# Side-chain changes in a minibinder against a Streptomyces DUF3846 protein

The starting design was an 88-residue minibinder that laid its third and fourth helices across a DUF3846 domain-containing protein from Streptomyces.

Target sequence: MTDPAVALAIPPLDPQARITASQSSALTLPDRGQYAWLQEQVGGLPEPAYYHPDAVLHVHGNGQAERLPLNPVAWTLASAWRGAQLPYPLFGTVLITGDEDQDGNFIPLSAPLADQTQNAIAAATAWWRDNYFHLPVWPFSLDSPAFAPAITTTRLAV

Starting binder: SLDPLLDVLDRLPGMDSGDLEAAHADLQRRFADSDWEVLMEVNNFYDALRKALKEKNAGNMARFRRKLARLKERYRRFVAANRERQAR

Backbone model:
């Protein structure tokens, strides 16, 4: 293997803190012990969610009930990939890998997809930084057209 | 109750894409007013089952069985947890 084994992490947004920088981290996807590693990154029992044919979002399966902080950046990315605003928010740290191989292990993001995803996350982060306090209360108006520009900006940054 | 999700998983090996679309539409209707975690799981359920069925249709039976087994474990846990919350 000649390329780094990239996974991406999107930490949740603290709505009381000013967003000043990108909210993503490039991580090395381990080739062993992936479930324990995913659980550590997500902060609980990870569940895969599918919004892109070549990527998997690993989300906390019980994030609302455990009152994890909201993740509007991950929501924006997922909505952009799906092509429609999700009718539910995402909670906690969201991790992104490739899909399963034949043995059931998650593979790294391809270098092109990792780059595109980082650009999309940066665009979504910048949008929320500029707009979070001037909009209808997200997530209580998830279908609002006020959030469409976030999704469009994220799609164009790819 | 969330038992209809488990019923669909039991039927998946014999379903085609149209059967899955019909099951998804029924689940969406049934759970339309549910909380966000249920909405998330119902929506992800369809996408996950569609990916699993794609493997079966392509002849990748080992991958299909593995995906189905993982989905059964996931959704049995989810249904049990939801039932416990509703019992309060």

All structures and outcomes here came from computation, and no affinity was measured.

On binder helix 3, W36, L39 and M40 met a largely nonpolar patch around target Y88, while A48 and K51 lay against target Y50. Helix 4 presented a row of basic side chains to target E47 and the acidic stretch from D99 to D103.

## Mutant 1: position 70, helix 4

Substituting R to Y at position 70 strongly disfavored predicted binding. The arginine had formed a salt bridge with target E100 and rested on target G104, hydrogen bonding to its backbone. With tyrosine, which lacks the positive charge, the binder could not be placed reliably.

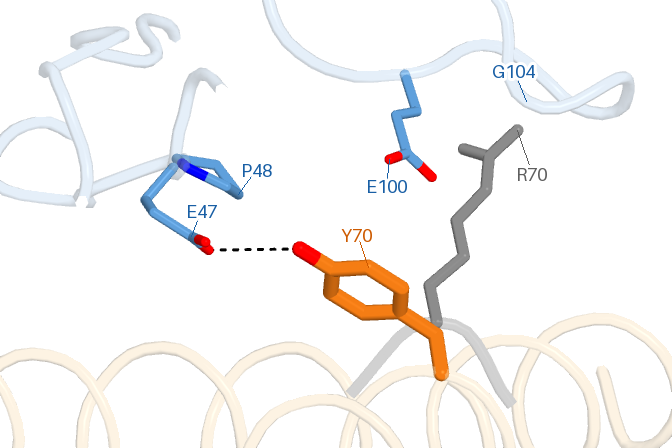
R to Y at position 70 near target E47, P48, E100 and G104, with the old side chain gray, the new one orange and target residues blue. In every panel, a dashed line is a polar contact in that particular model; some don't hold up in repeat predictions, and the text doesn't count them.

## Mutant 2: position 36, helix 3

With W to T at position 36, the modelled interaction suffered badly. The tryptophan had nestled against target Q64, Y88, P89, F91, P139 and F140. Threonine was probably too small to cover that patch, and no convincing complex emerged.

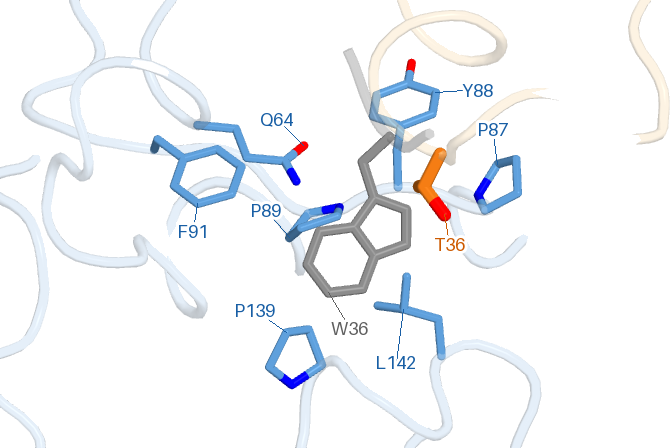
W to T at position 36, overlaid on the earlier pose, with target Q64, Y88, P89 and F91.

## Mutant 3: position 36, helix 3

Carrying W to F at position 36, the binder was greatly impaired in predicted binding relative to the running best. Its placement became uncertain, suggesting that an aromatic ring alone could not replace the larger indole against target Y88 and its neighbors.

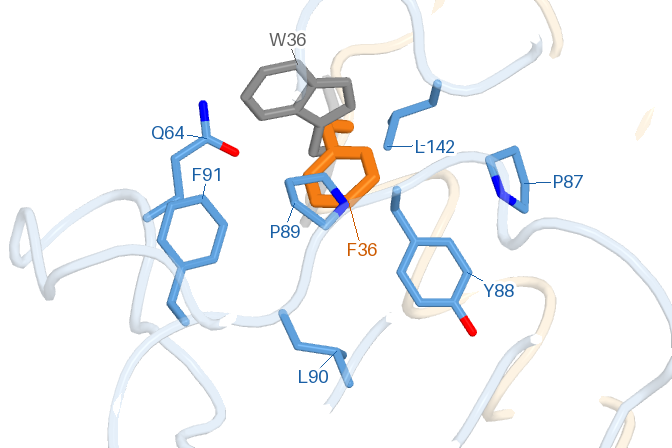
W to F at position 36, overlaid on the earlier pose, with target Q64, Y88, P89 and F91.

## Mutant 4: position 44, helix 3

For N to H at position 44, the expected strength of binding shrank sharply. Asparagine had sat against target A49 and hydrogen bonded to target Y51. The bulkier ring may have fitted poorly, though there was no dependable structure to confirm that.

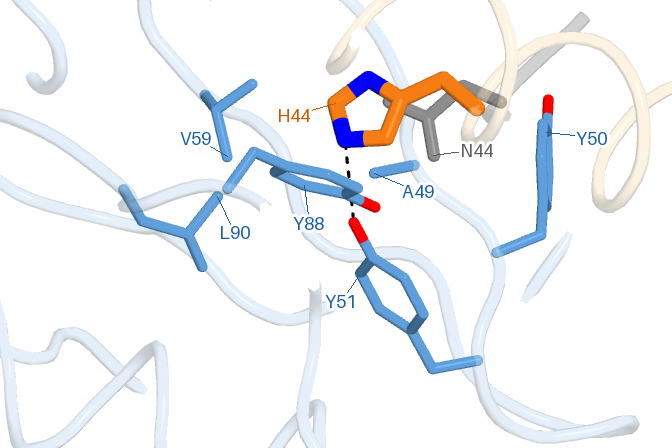
N to H at position 44, with target A49, Y50, Y51 and Y88.

## Mutant 5: position 70, helix 4

The mutant with R to P at position 70 had lower predicted affinity than the running best. It found no settled position on the target. Proline cannot form the salt bridge to target E100 and tends to disrupt helices, so why it cost less than tyrosine was unclear.

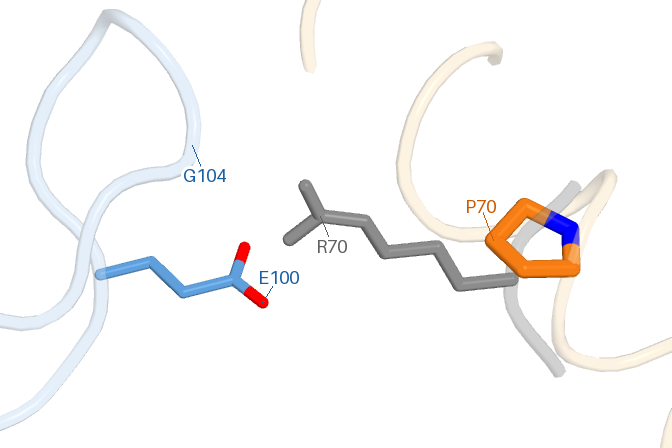
R to P at position 70, with target E100 and G104.

## Mutant 6: position 36, helix 3

Substituting W to S at position 36 heavily disfavored modelled binding. The docking was unreliable, plausibly because a small polar serine offered little to the target's aromatic and proline rings.

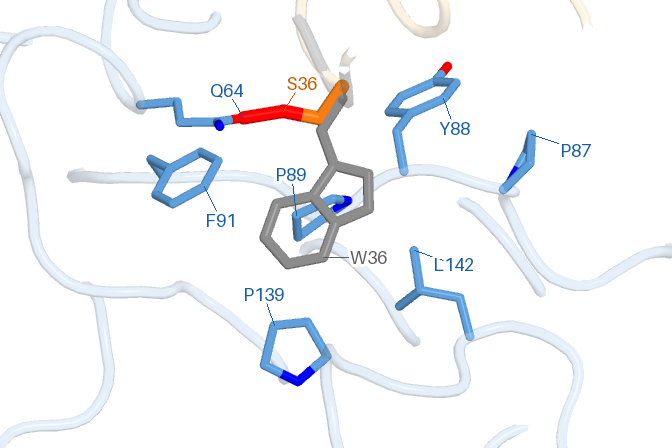
W to S at position 36, with target Q64, Y88, P89, F91 and P139.

## Mutant 7: position 70, helix 4

The predicted interaction suffered severely with R to M at position 70. Methionine is long and flexible like arginine, yet gave no trustworthy complex. That pointed to a need for arginine's charge and hydrogen bonding at target E100 and G104.

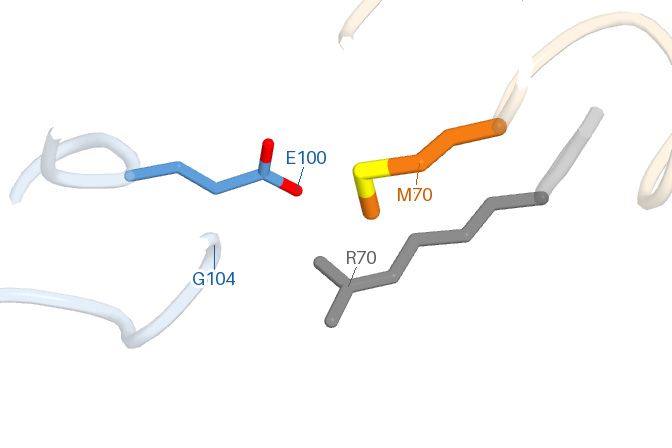
R to M at position 70, with target E100 and G104.

## Mutant 8: position 37, helix 3

Carrying E to L at position 37, the binder was impaired in computed binding. Glutamate had leaned on target N62 and Q64 and hydrogen bonded to the target backbone at G63 and Q64. A leucine side chain cannot make such bonds, which may explain why the binding mode became uncertain.

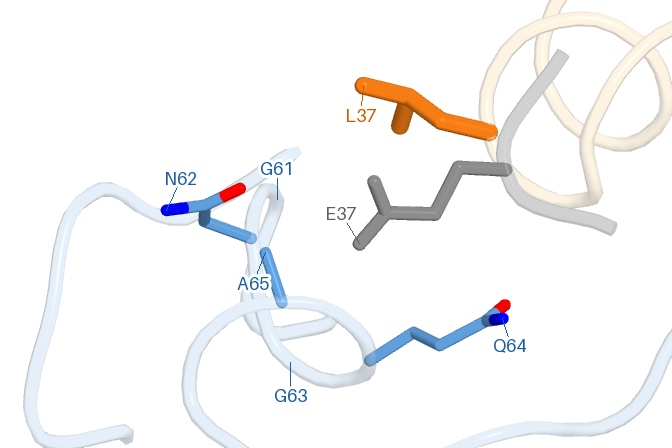
E to L at position 37, with target N62, G63, Q64 and A65.

## Mutant 9: position 85, helix 4

For R to Q at position 85, predicted binding strength persisted at about the same level. Arginine had only grazed target N62, so little seemed lost when glutamine made no lasting contact. The substitution was not kept.

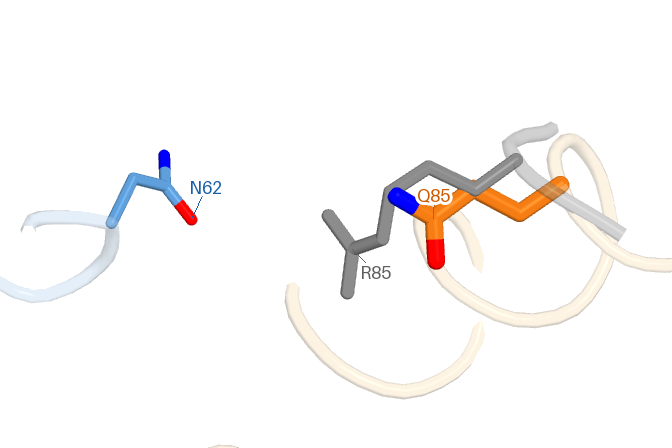
R to Q at position 85, with target N62.

## Mutant 10: position 36, helix 3

With W to H at position 36, expected affinity was lower than for the running best. The smaller, more polar ring presumably covered less of the patch around target Y88. Without a reliable complex, contacts could not explain why the loss was milder than with phenylalanine.

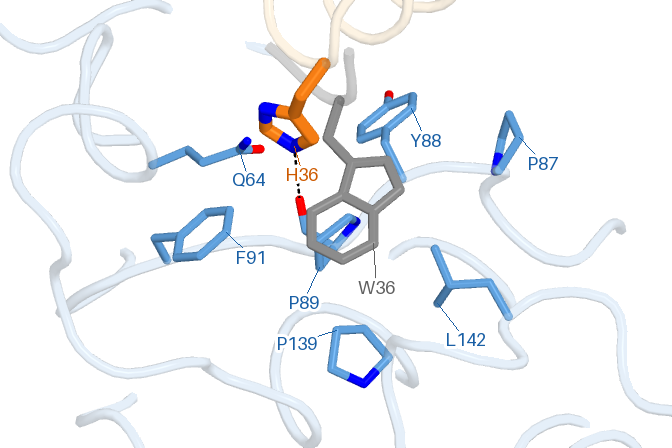
W to H at position 36, with target Q64, Y88, P89, F91 and P139.

## Mutant 11: position 66, helix 4

Substituting R to H at position 66 had a roughly neutral influence on predicted binding. Arginine had hydrogen bonded to the target backbone at D101 and Q102 and touched target D103 and G104, whereas histidine merely brushed target E100 and G104. Binder R63 lost its bond to the backbone of target E100, while binder N44 gained one to that of target P48. The lost bonds seemed dispensable, but the substitution was not retained.

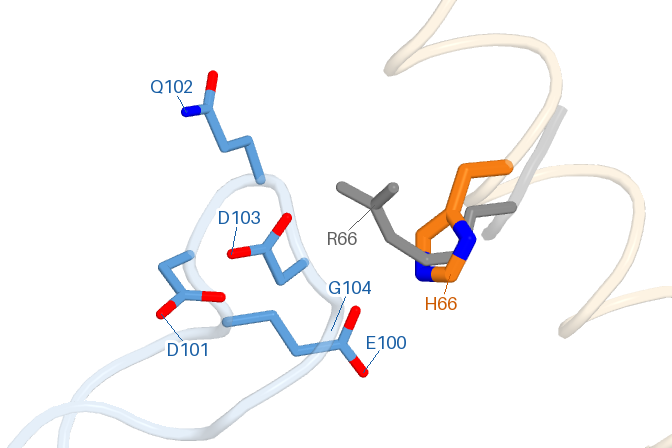
R to H at position 66, with target E100, D101, Q102, D103 and G104.

## Mutant 12: position 44, helix 3

The modelled interaction suffered with N to G at position 44. Glycine removed the side chain that had met target A49 and Y51, and may also have loosened the helix. No clear binding arrangement remained.

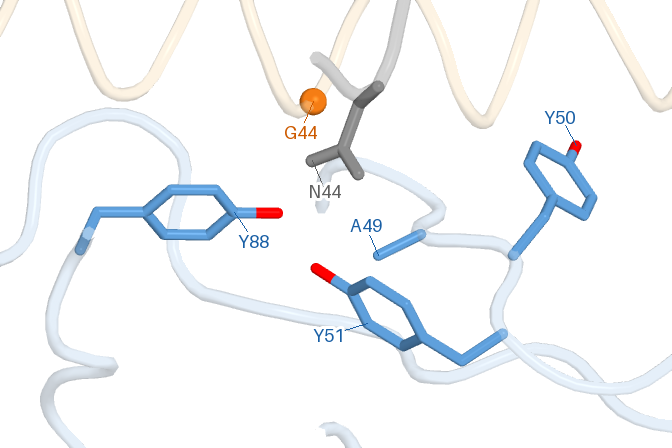
N to G at position 44, with target A49, Y50, Y51 and Y88.

## Mutant 13: position 67, helix 4

Carrying K to H at position 67, the binder was essentially unchanged in predicted binding. A salt bridge to target D99 gave way to a hydrogen bond with target E100, and binder R66 lost its bond to the backbone of target D101. The exchange may have roughly balanced out, and the starting design remained the running best.

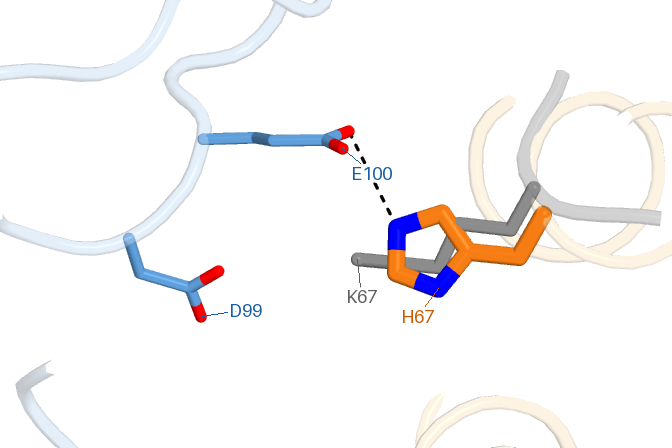
K to H at position 67, with target D99 and E100.

## Mutant 14: position 41, helix 3

For E to T at position 41, the computed strength of binding grew. Glutamate had made glancing contact with target E47 and G61, and threonine had no consistent partner. The benefit may have come from removing a negative charge beside target E47. Binder R85 also gained a hydrogen bond to target N62 and contact with target A65, although binder R74 stopped packing against target E47. This mutant became the running best.

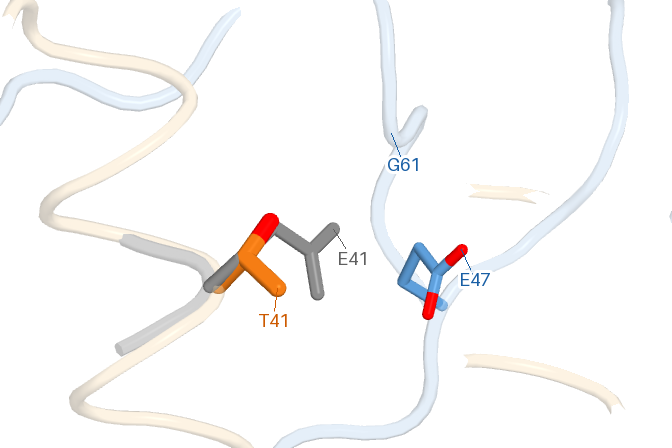
E to T at position 41, with target E47 and G61.

## Mutant 15: position 78, helix 4

With F to R at position 78, predicted affinity was far higher than for the running best. Phenylalanine had not steadily engaged the target, but arginine formed a salt bridge with target E47 and a hydrogen bond to the backbone of target G61. These apparently outweighed losing the bond from binder N44 to target Y51 and the contact of binder R66 with target D103. The substitution was carried forward alongside T41.

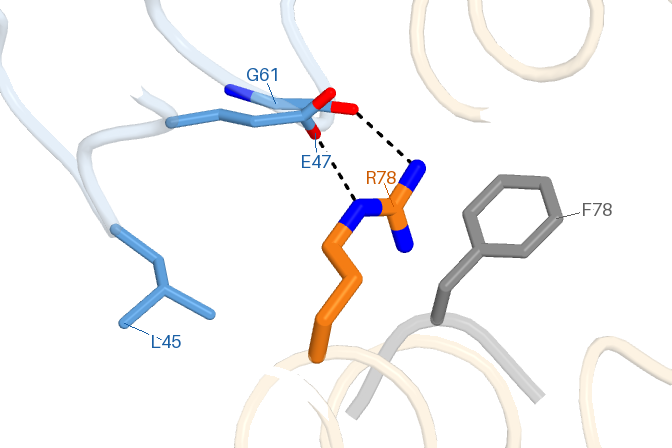
F to R at position 78, with target L45, E47 and G61.

## Mutant 16: position 43, helix 3

Substituting N to G at position 43 had little influence on expected binding. Asparagine's packing and hydrogen bond with target Y88 disappeared, perhaps offset by a new salt bridge between binder D47 and target R82. The running best kept its asparagine.

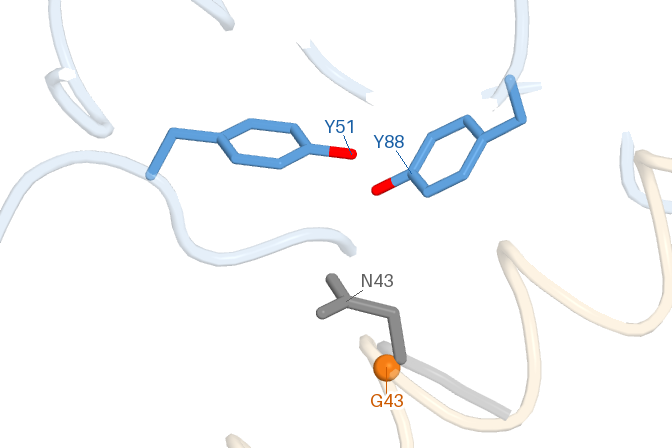
N to G at position 43, with target Y51 and Y88.

## Mutant 17: position 63, helix 4

The predicted interaction benefited from R to E at position 63. Both residues only skimmed target Q102, so direct contacts did not explain the gain. Binder R70 replaced binder R66 in hydrogen bonding to the backbone of target Q102, and binder D35 came against target Q64, suggesting a small shift in seating. This substitution joined the running best.

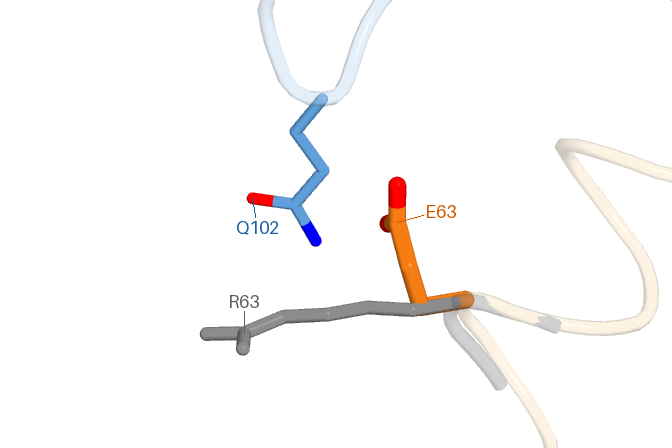
R to E at position 63, with target Q102.

## Mutant 18: position 36, helix 3

Carrying W to I at position 36, the binder was impaired in modelled binding relative to the running best. Isoleucine still reached target Q64 and P89, but no longer Y88, F91, P139 or F140. Neighboring binder E37 also lost hydrogen bonds to target G63 and Q64. New packing by binder M40 and N44 apparently failed to compensate, and tryptophan stayed.

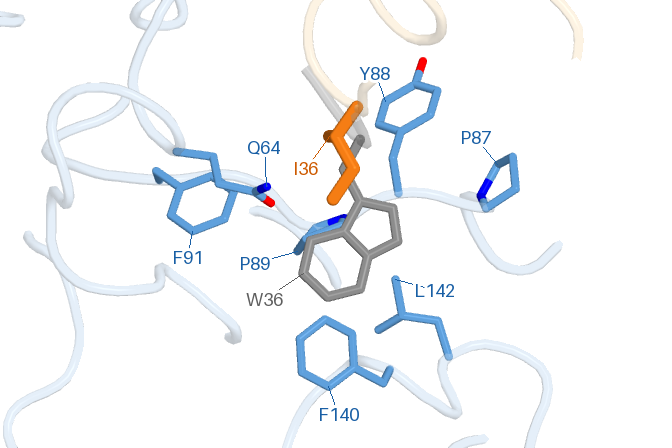
W to I at position 36, with target Q64, Y88, P89, F91 and F140.

## The overall best and what this target wants

Mutant 17 was the overall best, combining E to T at position 41, F to R at position 78 and R to E at position 63. Its interface was confidently predicted, and it ranked far above the start.

Final binder: SLDPLLDVLDRLPGMDSGDLEAAHADLQRRFADSDWEVLMTVNNFYDALRKALKEKNAGNMAEFRRKLARLKERYRRRVAANRERQAR

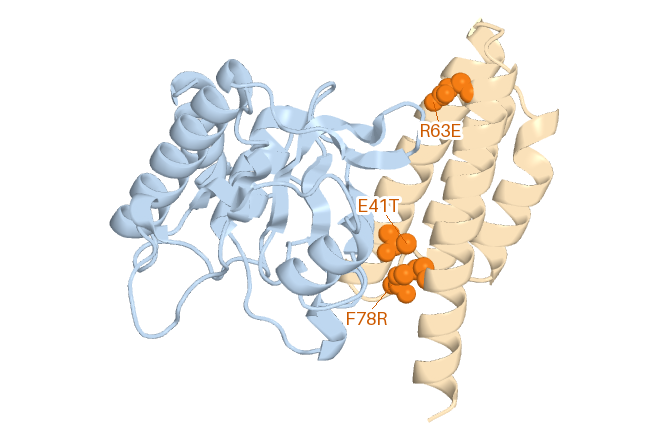
The final complex, with the target pale blue, the binder pale orange and side chains that differ from the start as orange spheres.

On binder helix 3, the predictions favored tryptophan at 36 to span the patch around target Y88, glutamate at 37 to bond with the target backbone, and a compact polar asparagine at 44. Threonine was preferred over glutamate at 41, and in the final complex both T41 and N44 hydrogen bonded to target E47.

On helix 4, they favored arginines at 70 and 78, paired with target E100 and E47 respectively. Placement of charge seemed to matter more than its total, since binder positions 66, 67 and 85 each tolerated losing arginine or lysine, and 63 did better as glutamate. The predictions argued against shrinking binder W36, putting leucine at 37 or histidine or glycine at 44, neutralizing R70, and leaving an acidic side chain beside target E47.